# Fitting a minibinder to a CoA binding domain protein

The surface this binder covers is a patchwork of helices, loops and a strand, with aromatic, aliphatic and charged side chains close together. It belongs to a CoA binding domain protein from Bacillota, and the sequence here may be just one domain.

Target: MFANDILKNNQTFAVIGVSPDPEKYSYRIFKRLLENGYQTYGISPRYENIDGIPIYPDLSSVPAKIEVAVFVVNPKIGATYVTQCQEAGVQYLWMQPGTYDDALIDTLSQSQIPYVLDCILQRCPEK

Starting binder, 85 residues: SSEEREVLELLRKLARGFGFRELAEYIEEAIRRGVSVREVISVFRKYIKRPIPYLIDLLKLLRRIGRARPREAIREIEEFMERLT

Modelled complex:
């Protein structure tokens, strides 16, 4: 499956929309990727730190080359990050449940960045 | 009805977003064939053969909307999708 290939063949992930609230999917996704050994960077304009881990305000501030951008924001906000992903040279976009509508899908298709509509929590087991 | 069709469209998006590609394709065809919302929900629930803990919320949603009128089901699904972000 394409989603499993992304997880198998890439190591550096950004999670767009991280939150310190452990009941939010974005927090669970962030921790899950870290637990599974991925080099994982959280992106949020609202937080500078989650559980002692630095959080970055945008993709350009991340001190690493991001291979996969995981979207955990609503479609309106997600649309604003597609250009950032293009400029950062992100290789794959990963759209979590609830993060896209038809307009955003059209935008993703036009960006020419490969993307999946899938769930990290389903593909990455708990440790 | 148009509300029932909208429920099925939302269910298709959920299935696709959770990586249930074959289920999403089934729902797309079910919409064209006029399959009932209840039948599609039944298939959706069976597709989740062994729920891991985070899928329990999805199963609870499916049970609620299976007992709800279409307009209420639309609201419930949309609220669930917003909580995912």
């Amino acid at each position: 499956m394409f989603a499993n290939d992304i997880l198998k063949n890439n190591q550096t992930f950004a999670v767009i929309g991280v939150s310190p609230d452990p009941e939010k999917y974005s927090y669970r996704i962030f921790k899950r990727l870290l637990e599974n050994g991925y080099q994982t960077y959280g992106i949020s304009p609202r937080y500078e730190n989650i559980d002692g881990i630095p959080i970055y305000p945008d993709l350009s501030s991340v001190p690493a080359k991001i291979e996969v951008a995981v979207f955990v924001v609503n479609p309106k906000i997600g649309a604003t990050y597609v250009t950032q992903c293009q400029e950062a040279g992100v290789q794959y976009l990963w759209m979590q449940p609830g993060t896209y509508d038809d307009a955003l899908i059209d935008t993703l298709s036009q960006s020419q960045i490969p993307y999946v509509l899938d769930c990290i929590l389903q593909r990455c087991p708990e440790k | 009805s148009s509300e029932e069709r909208e429920v099925l469209e939302l269910l298709r998006k959920l299935a696709r977003g959770f990586g249930f590609r074959e289920l999403a394709e089934y729902i797309e065809e079910a919409i064209r064939r006029g399959v009932s919302v209840r039948e599609v929900i039944s298939v959706f629930r069976k597709y989740i053969k062994r729920p891991i803990p985070y899928l329990i919320d999805l199963l609870k949603l499916l049970r609620r909307i299976g007992r709800a009128r279409p307009r209420e089901a639309i609201r419930e699904i949309e609220e669930f999708m917003e909580r995912l972000t």

All structures and binding effects here are computed, not measured. Each mutant is compared with the parent sequence, meaning the best design so far. Substitutions are always in the binder.

## 1. P53F

P53 lies in a loop, with unknown contacts because the starting binder has no reliable pose. Does P53F improve predicted binding?

Prediction: No, it is neither better nor worse. The pose stays uncertain, and the parent sequence stands.

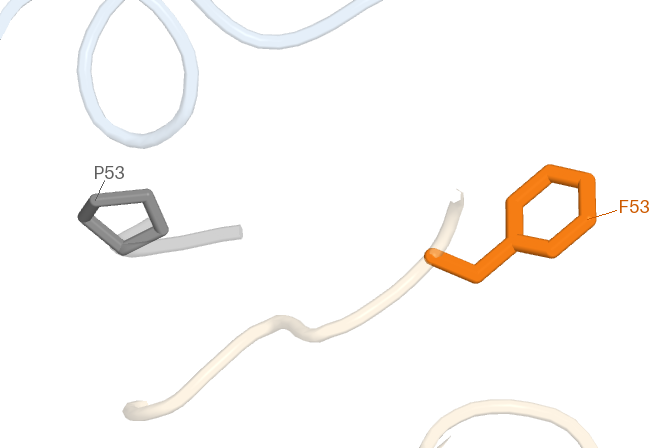
P53F has no target residue near enough to draw; close-ups show the old side chain in gray, the new in orange and target residues in blue. In every panel, a dashed line is a polar contact in that particular model; the text goes by what most predictions agree on, which may be fewer bonds.

## 2. K13E and L84N

K13 is in helix 1 and L84 in helix 5, neither with known partners. Quick check on the pair: gain, loss or wash?

Prediction: Loss. One substitution reverses a charge and the other makes a hydrophobic position polar, but with no dependable pose, neither can be singled out.

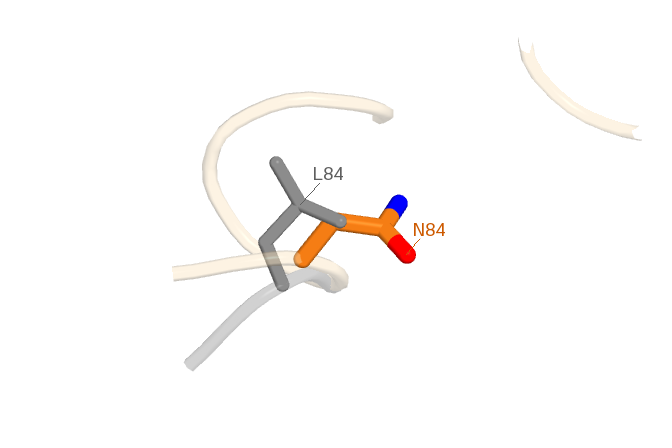
L84N, with no target residue within drawing range.

## 3. Y54P

Y54 begins helix 4, and its contacts are also unknown. Might Y54P make this a weaker binder in the model?

Prediction: Not weaker; stronger, in fact. A pose emerges, with P54 against target Y25, P97, C119 and Q122. Proline suits the start of a helix, and its compact ring probably fits where tyrosine cannot. Y54P joins the parent sequence.

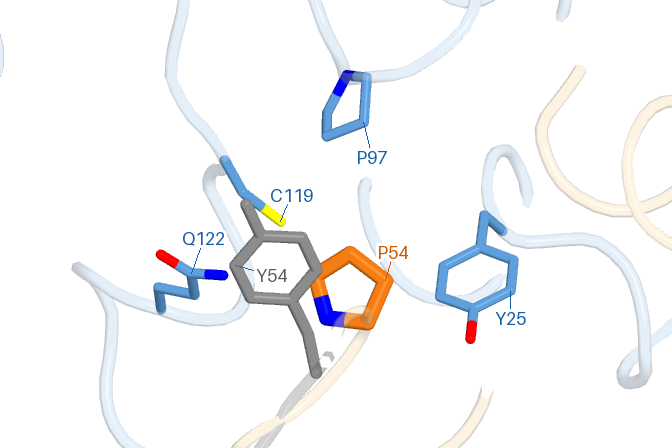
Y54P beside target Y25, P97, C119 and Q122.

## 4. G17E

G17, in helix 1, makes a backbone-to-backbone hydrogen bond with target G98. Is G17E expected to weaken or strengthen binding?

Prediction: It weakens it. The pose becomes unreliable. Glycine lets two backbones approach closely, and a side chain probably gets in the way.

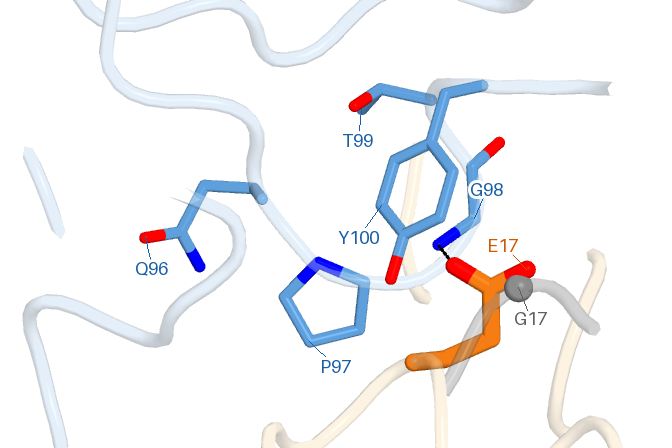
G17E with the target stretch from Q96 to Y100.

## 5. L84Y

L84 rests against target Y25. Which way does L84Y move predicted binding?

Prediction: Downward. The mutant has no convincing pose. Tyrosine is bulkier and more polar than leucine, and either property could spoil the fit.

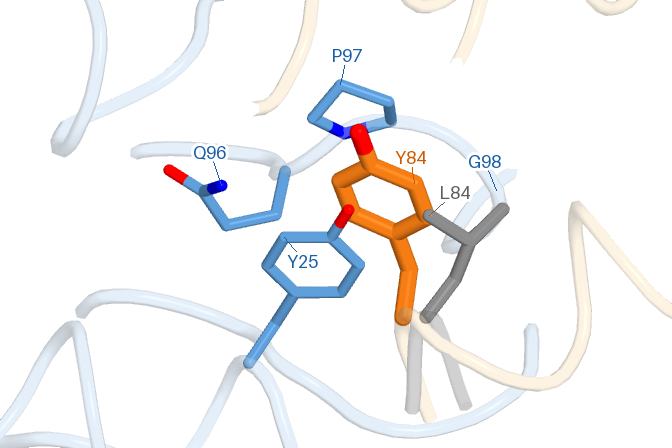
L84Y near target Y25, Q96, P97 and G98.

## 6. P53F and M81R

P53 grazes target C119, L121 and Q122, while M81, in helix 5, has no steady partner. Does this pair improve predicted binding?

Prediction: Yes, an improvement. F53 packs against target Y25, R28 and L121, and R81 hydrogen-bonds to the backbone of target Y100.

The pose shifts too. Binder R16 trades a salt bridge with target D102 for packing against L117, binder G17 switches its backbone bond from target G98 to C119, and the backbone of binder G19 bonds to target R123. This mutant alone cannot apportion credit, and both substitutions enter the parent sequence.

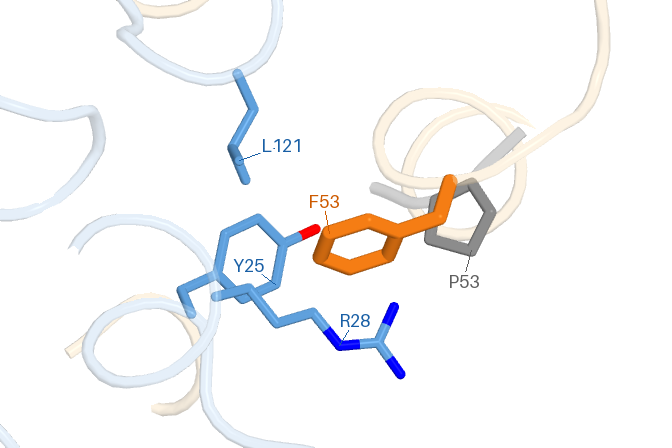
P53F with target Y25, R28 and L121.

## 7. F53L and D57E

F53 lies against target Y25, R28 and L121, and D57, in helix 4, hydrogen-bonds to target Y25. Gain, loss or wash for these two conservative substitutions?

Prediction: A large loss. L53 only brushes target Y25. E57 keeps the hydrogen bond and adds a salt bridge with target R28, but the binder's contacts with target L117, C119 and R123 go. Lost aromatic packing is a plausible cause, though the two substitutions are not separated.

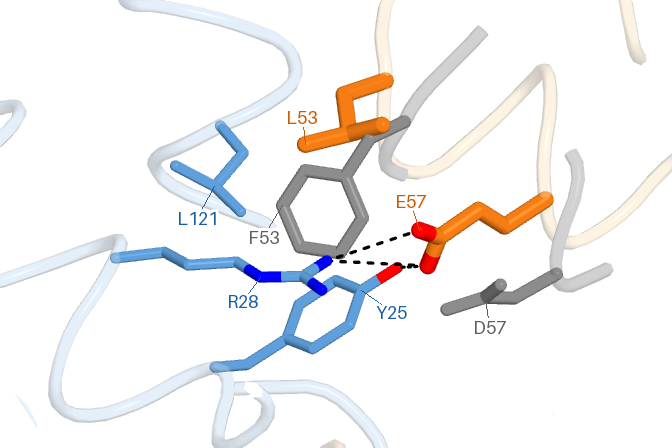
F53L and D57E with target Y25, R28 and L121.

## 8. P51L

P51, in the loop before helix 4, makes no lasting target contact. Would P51L leave a weaker binder in the model?

Prediction: Yes, a weaker one. L51 finds no partner either, yet the pose moves and binder R16, G17 and G19 lose their hold on target L117, C119 and R123. Proline's rigidity may shape the loop that presents F53.

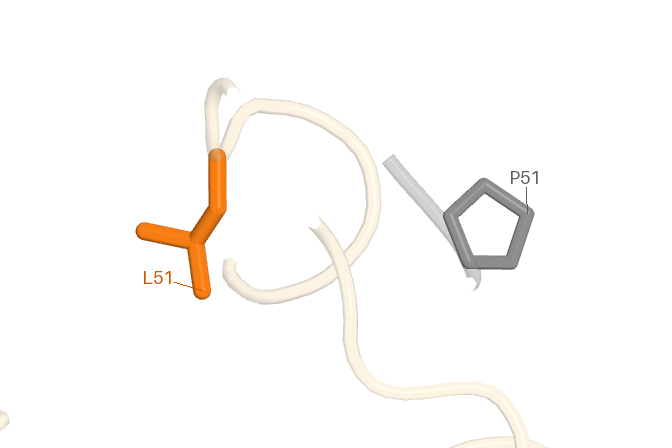
P51L, with no target residue close enough to show.

## 9. G17S

G17 now pairs its backbone with that of target C119. Should G17S weaken or strengthen predicted binding?

Prediction: It weakens it. The binder shifts, and the S17 backbone bonds to target G98 and Y100 instead. Together with G17E, this suggests that even a small side chain hinders a close approach.

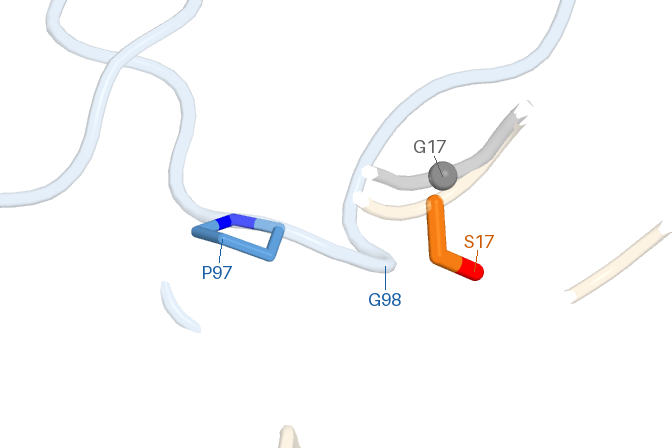
G17S beside target P97 and G98.

## 10. P54Y

P54 sits against target Y25 and L121. In which direction does restoring tyrosine, P54Y, send predicted binding?

Prediction: Steeply downward. The pose is uncertain again, as in every design with Y54. That may explain why P53F achieves nothing in mutant 1: phenylalanine seems to need the neighboring proline.

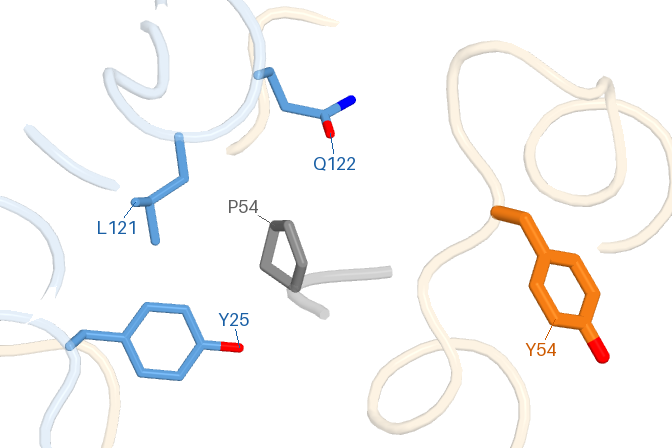
P54Y with target Y25, L121 and Q122.

## 11. F20W and R81M

F20, in the loop after helix 1, lightly touches target Q122, and R81 bonds to the backbone of target Y100. Do F20W and R81M together improve predicted binding?

Prediction: No, a large regression. Neither new residue holds a steady contact. The pose shifts, with binder G17 and G19 leaving target C119 and R123 for G98 and Y100. Either substitution could be responsible on this evidence.

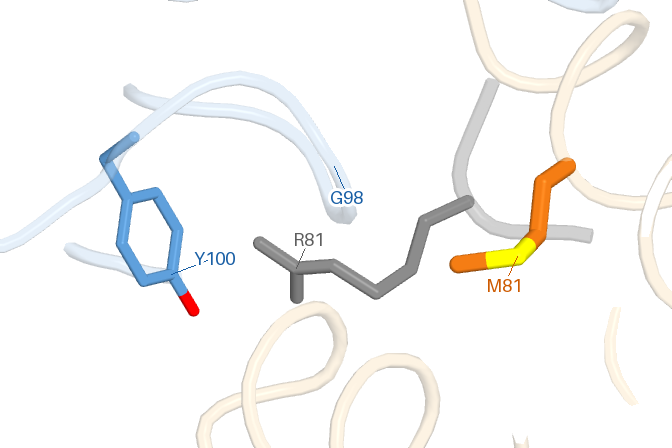
R81M, one of the two substitutions, near target G98 and Y100.

## 12. R81M

R81 still has its hydrogen bond to the backbone of target Y100. R81M alone: gain, loss or wash?

Prediction: A large gain, and this becomes the parent sequence. M81 merely skims target G98, so contacts do not explain the result. Perhaps arginine's charge is costly to accommodate here.

This mutant also untangles earlier pairs. The predicted gain in mutant 6 belongs to P53F, and the loss in mutant 11 points to F20W, whose larger ring may distort its loop.

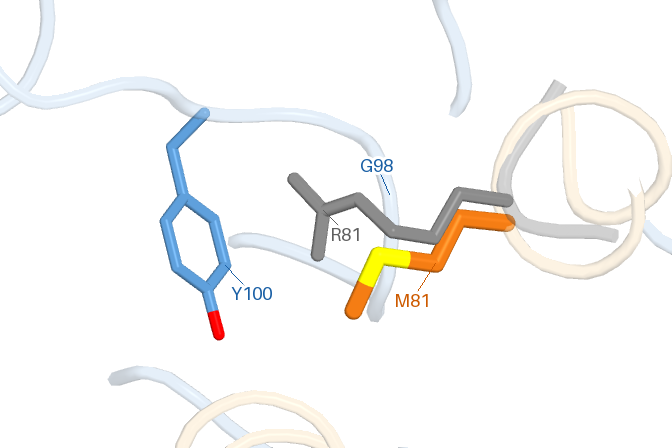
R81M alone, with target G98 and Y100.

## 13. R45E

R45, in helix 3, has no regular contact with the target. Might R45E weaken the modelled binding?

Prediction: Yes, by a lot. E45 has no partner either, but the pose shifts and binder R16, G17 and F18 lose contacts with target L117, C119 and Q122. The cause looks indirect, possibly altered charge interactions within the binder.

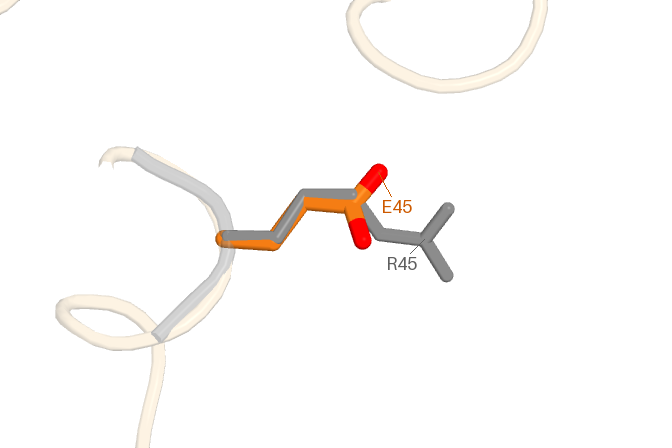
R45E, with no target residue near enough to include.

## 14. P51L

P51 still lacks a steady partner, but the parent sequence now carries M81. Is P51L expected to weaken or strengthen binding here?

Prediction: It weakens it greatly. L51 again makes no lasting contact, and the pose slips off target L117 and C119. Losses in both backgrounds support a structural role for this proline.

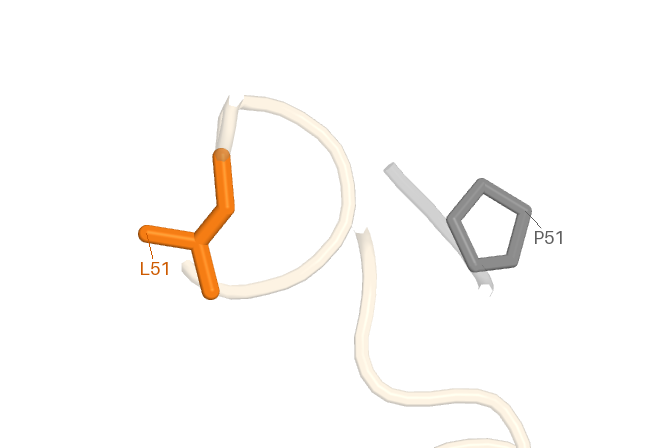
P51L in the M81 background, with no target residue in drawing range.

## 15. I48V

I48 is a loop residue without a consistent target contact. Which way does trimming it by one carbon, I48V, move predicted binding?

Prediction: Sharply downward. V48 has no steady contact either, so the interface offers no explanation. Isoleucine may fill space inside the binder that valine leaves empty.

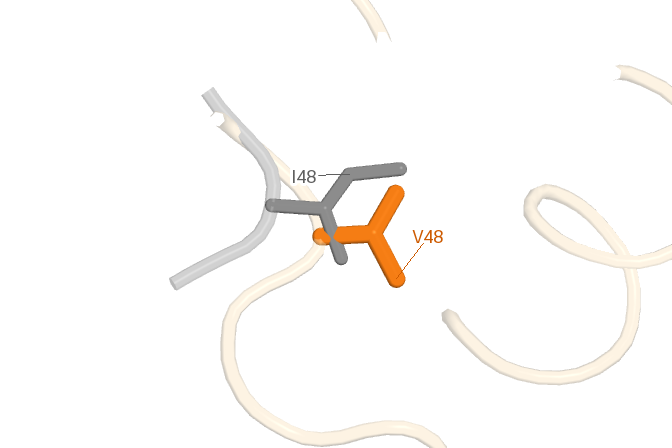
I48V, with no target residue close enough to draw.

## 16. F53D

F53 packs against target Y25, L121 and the positively charged R28. Does F53D improve predicted binding?

Prediction: No, a major regression. D53 forms a salt bridge with target R28 but gives up the packing, and the backbone bonds to target C119 and R123 disappear. An exposed ion pair apparently cannot replace a ring covering this patch.

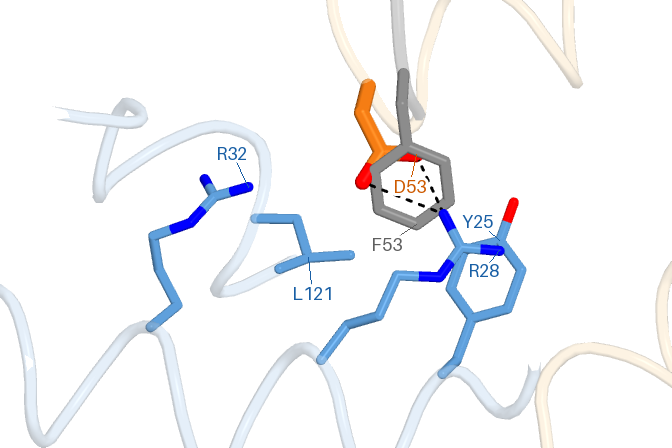
F53D with target Y25, R28, R32 and L121.

## 17. D57N

D57 hydrogen-bonds to target Y25. Gain, loss or wash for the similarly sized but neutral D57N?

Prediction: A heavy loss. N57 keeps that bond, while binder F18 loses its backbone bond to target Q122. The negative charge may matter, as a stronger acceptor for the tyrosine hydroxyl or as a complement to target R28. Mutant 7 keeps the charge and still fares badly, but it also lacks F53.

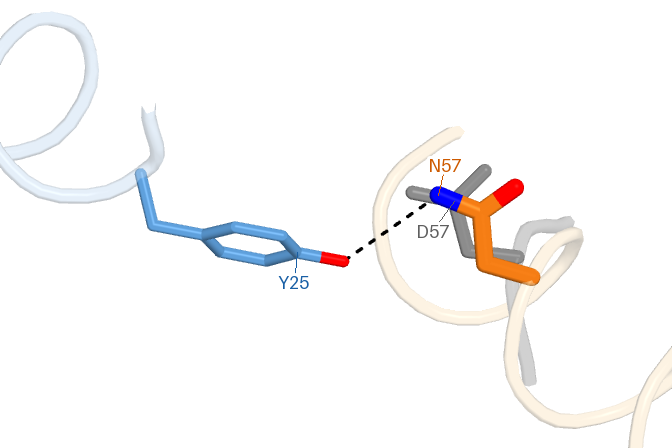
D57N beside target Y25.

## 18. K13M

K13 lies along target Y100 and hydrogen-bonds to its backbone. Would K13M make a weaker binder in the model?

Prediction: Not weaker, just about equivalent, so the parent sequence stays. M13 makes only slight contact with target Y100, and the bond between binder G17 and target C119 drops out. Neither that bond nor the lysine's contacts seem essential on their own.

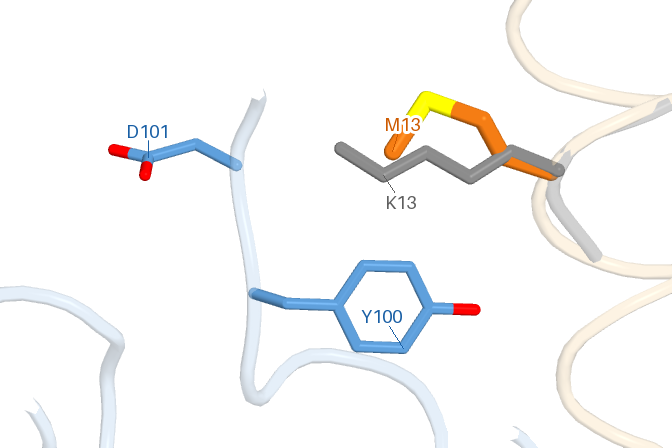
K13M near target Y100 and D101.

## 19. F18Y

F18, in helix 1, packs against target P97 and bonds through its backbone to target Q122. Should F18Y weaken or strengthen predicted binding?

Prediction: It weakens it severely, leaving no trustworthy pose. The only addition is a hydroxyl, which probably lands where it lacks room or a hydrogen-bonding partner.

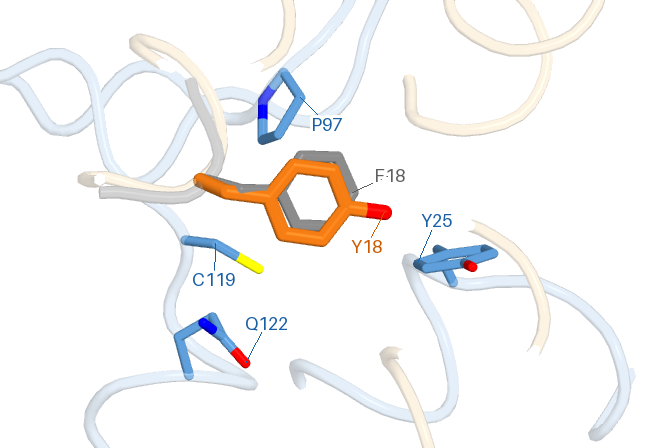
F18Y with target Y25, P97, C119 and Q122.

## The best design and what this target wants

The best design is mutant 12, which differs from the start by just P53F and Y54P. It has a confidently modelled interface and is predicted to bind far better.

Final binder: SSEEREVLELLRKLARGFGFRELAEYIEEAIRRGVSVREVISVFRKYIKRPIFPLIDLLKLLRRIGRARPREAIREIEEFMERLT

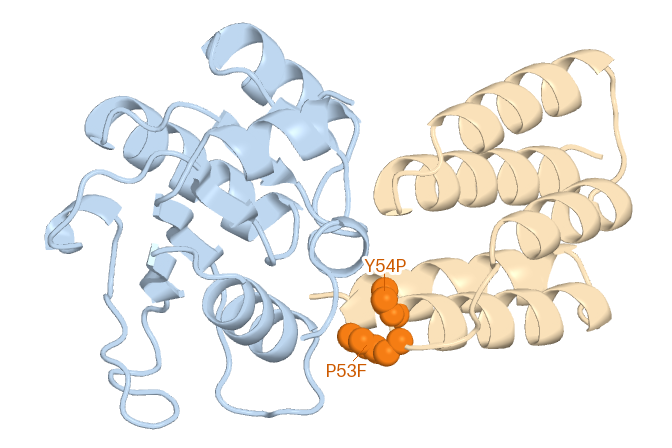
The final complex, with the target in pale blue, the binder in pale orange and the side chains that differ from the start as orange spheres.

The predictions favor close packing around target Y25 and L121, with an aromatic ring at binder position 53, a compact proline at 54 and an aspartate at 57 bonding to the tyrosine. Binder L84 adds hydrophobic cover over target Y25 and P97. Binder L55 against target Q122, and T85 against target V72 and V73, extend the interface but are untested.

At the end of helix 1, they favor glycine at 17 and phenylalanine at 18. Here the binder's backbone bonds to target C119, Q122 and R123, with binder R16 resting on target L117. Binder position 13 accepts lysine or methionine.

The predictions argue against a side chain at 17, tyrosine at 18, 54 or 84, tryptophan at 20, arginine at 81, a neutral amide at 57, and trading the ring at 53 for a salt bridge. They also favor keeping binder R45, I48 and P51, which make no steady target contact but probably help hold the binding surface in shape.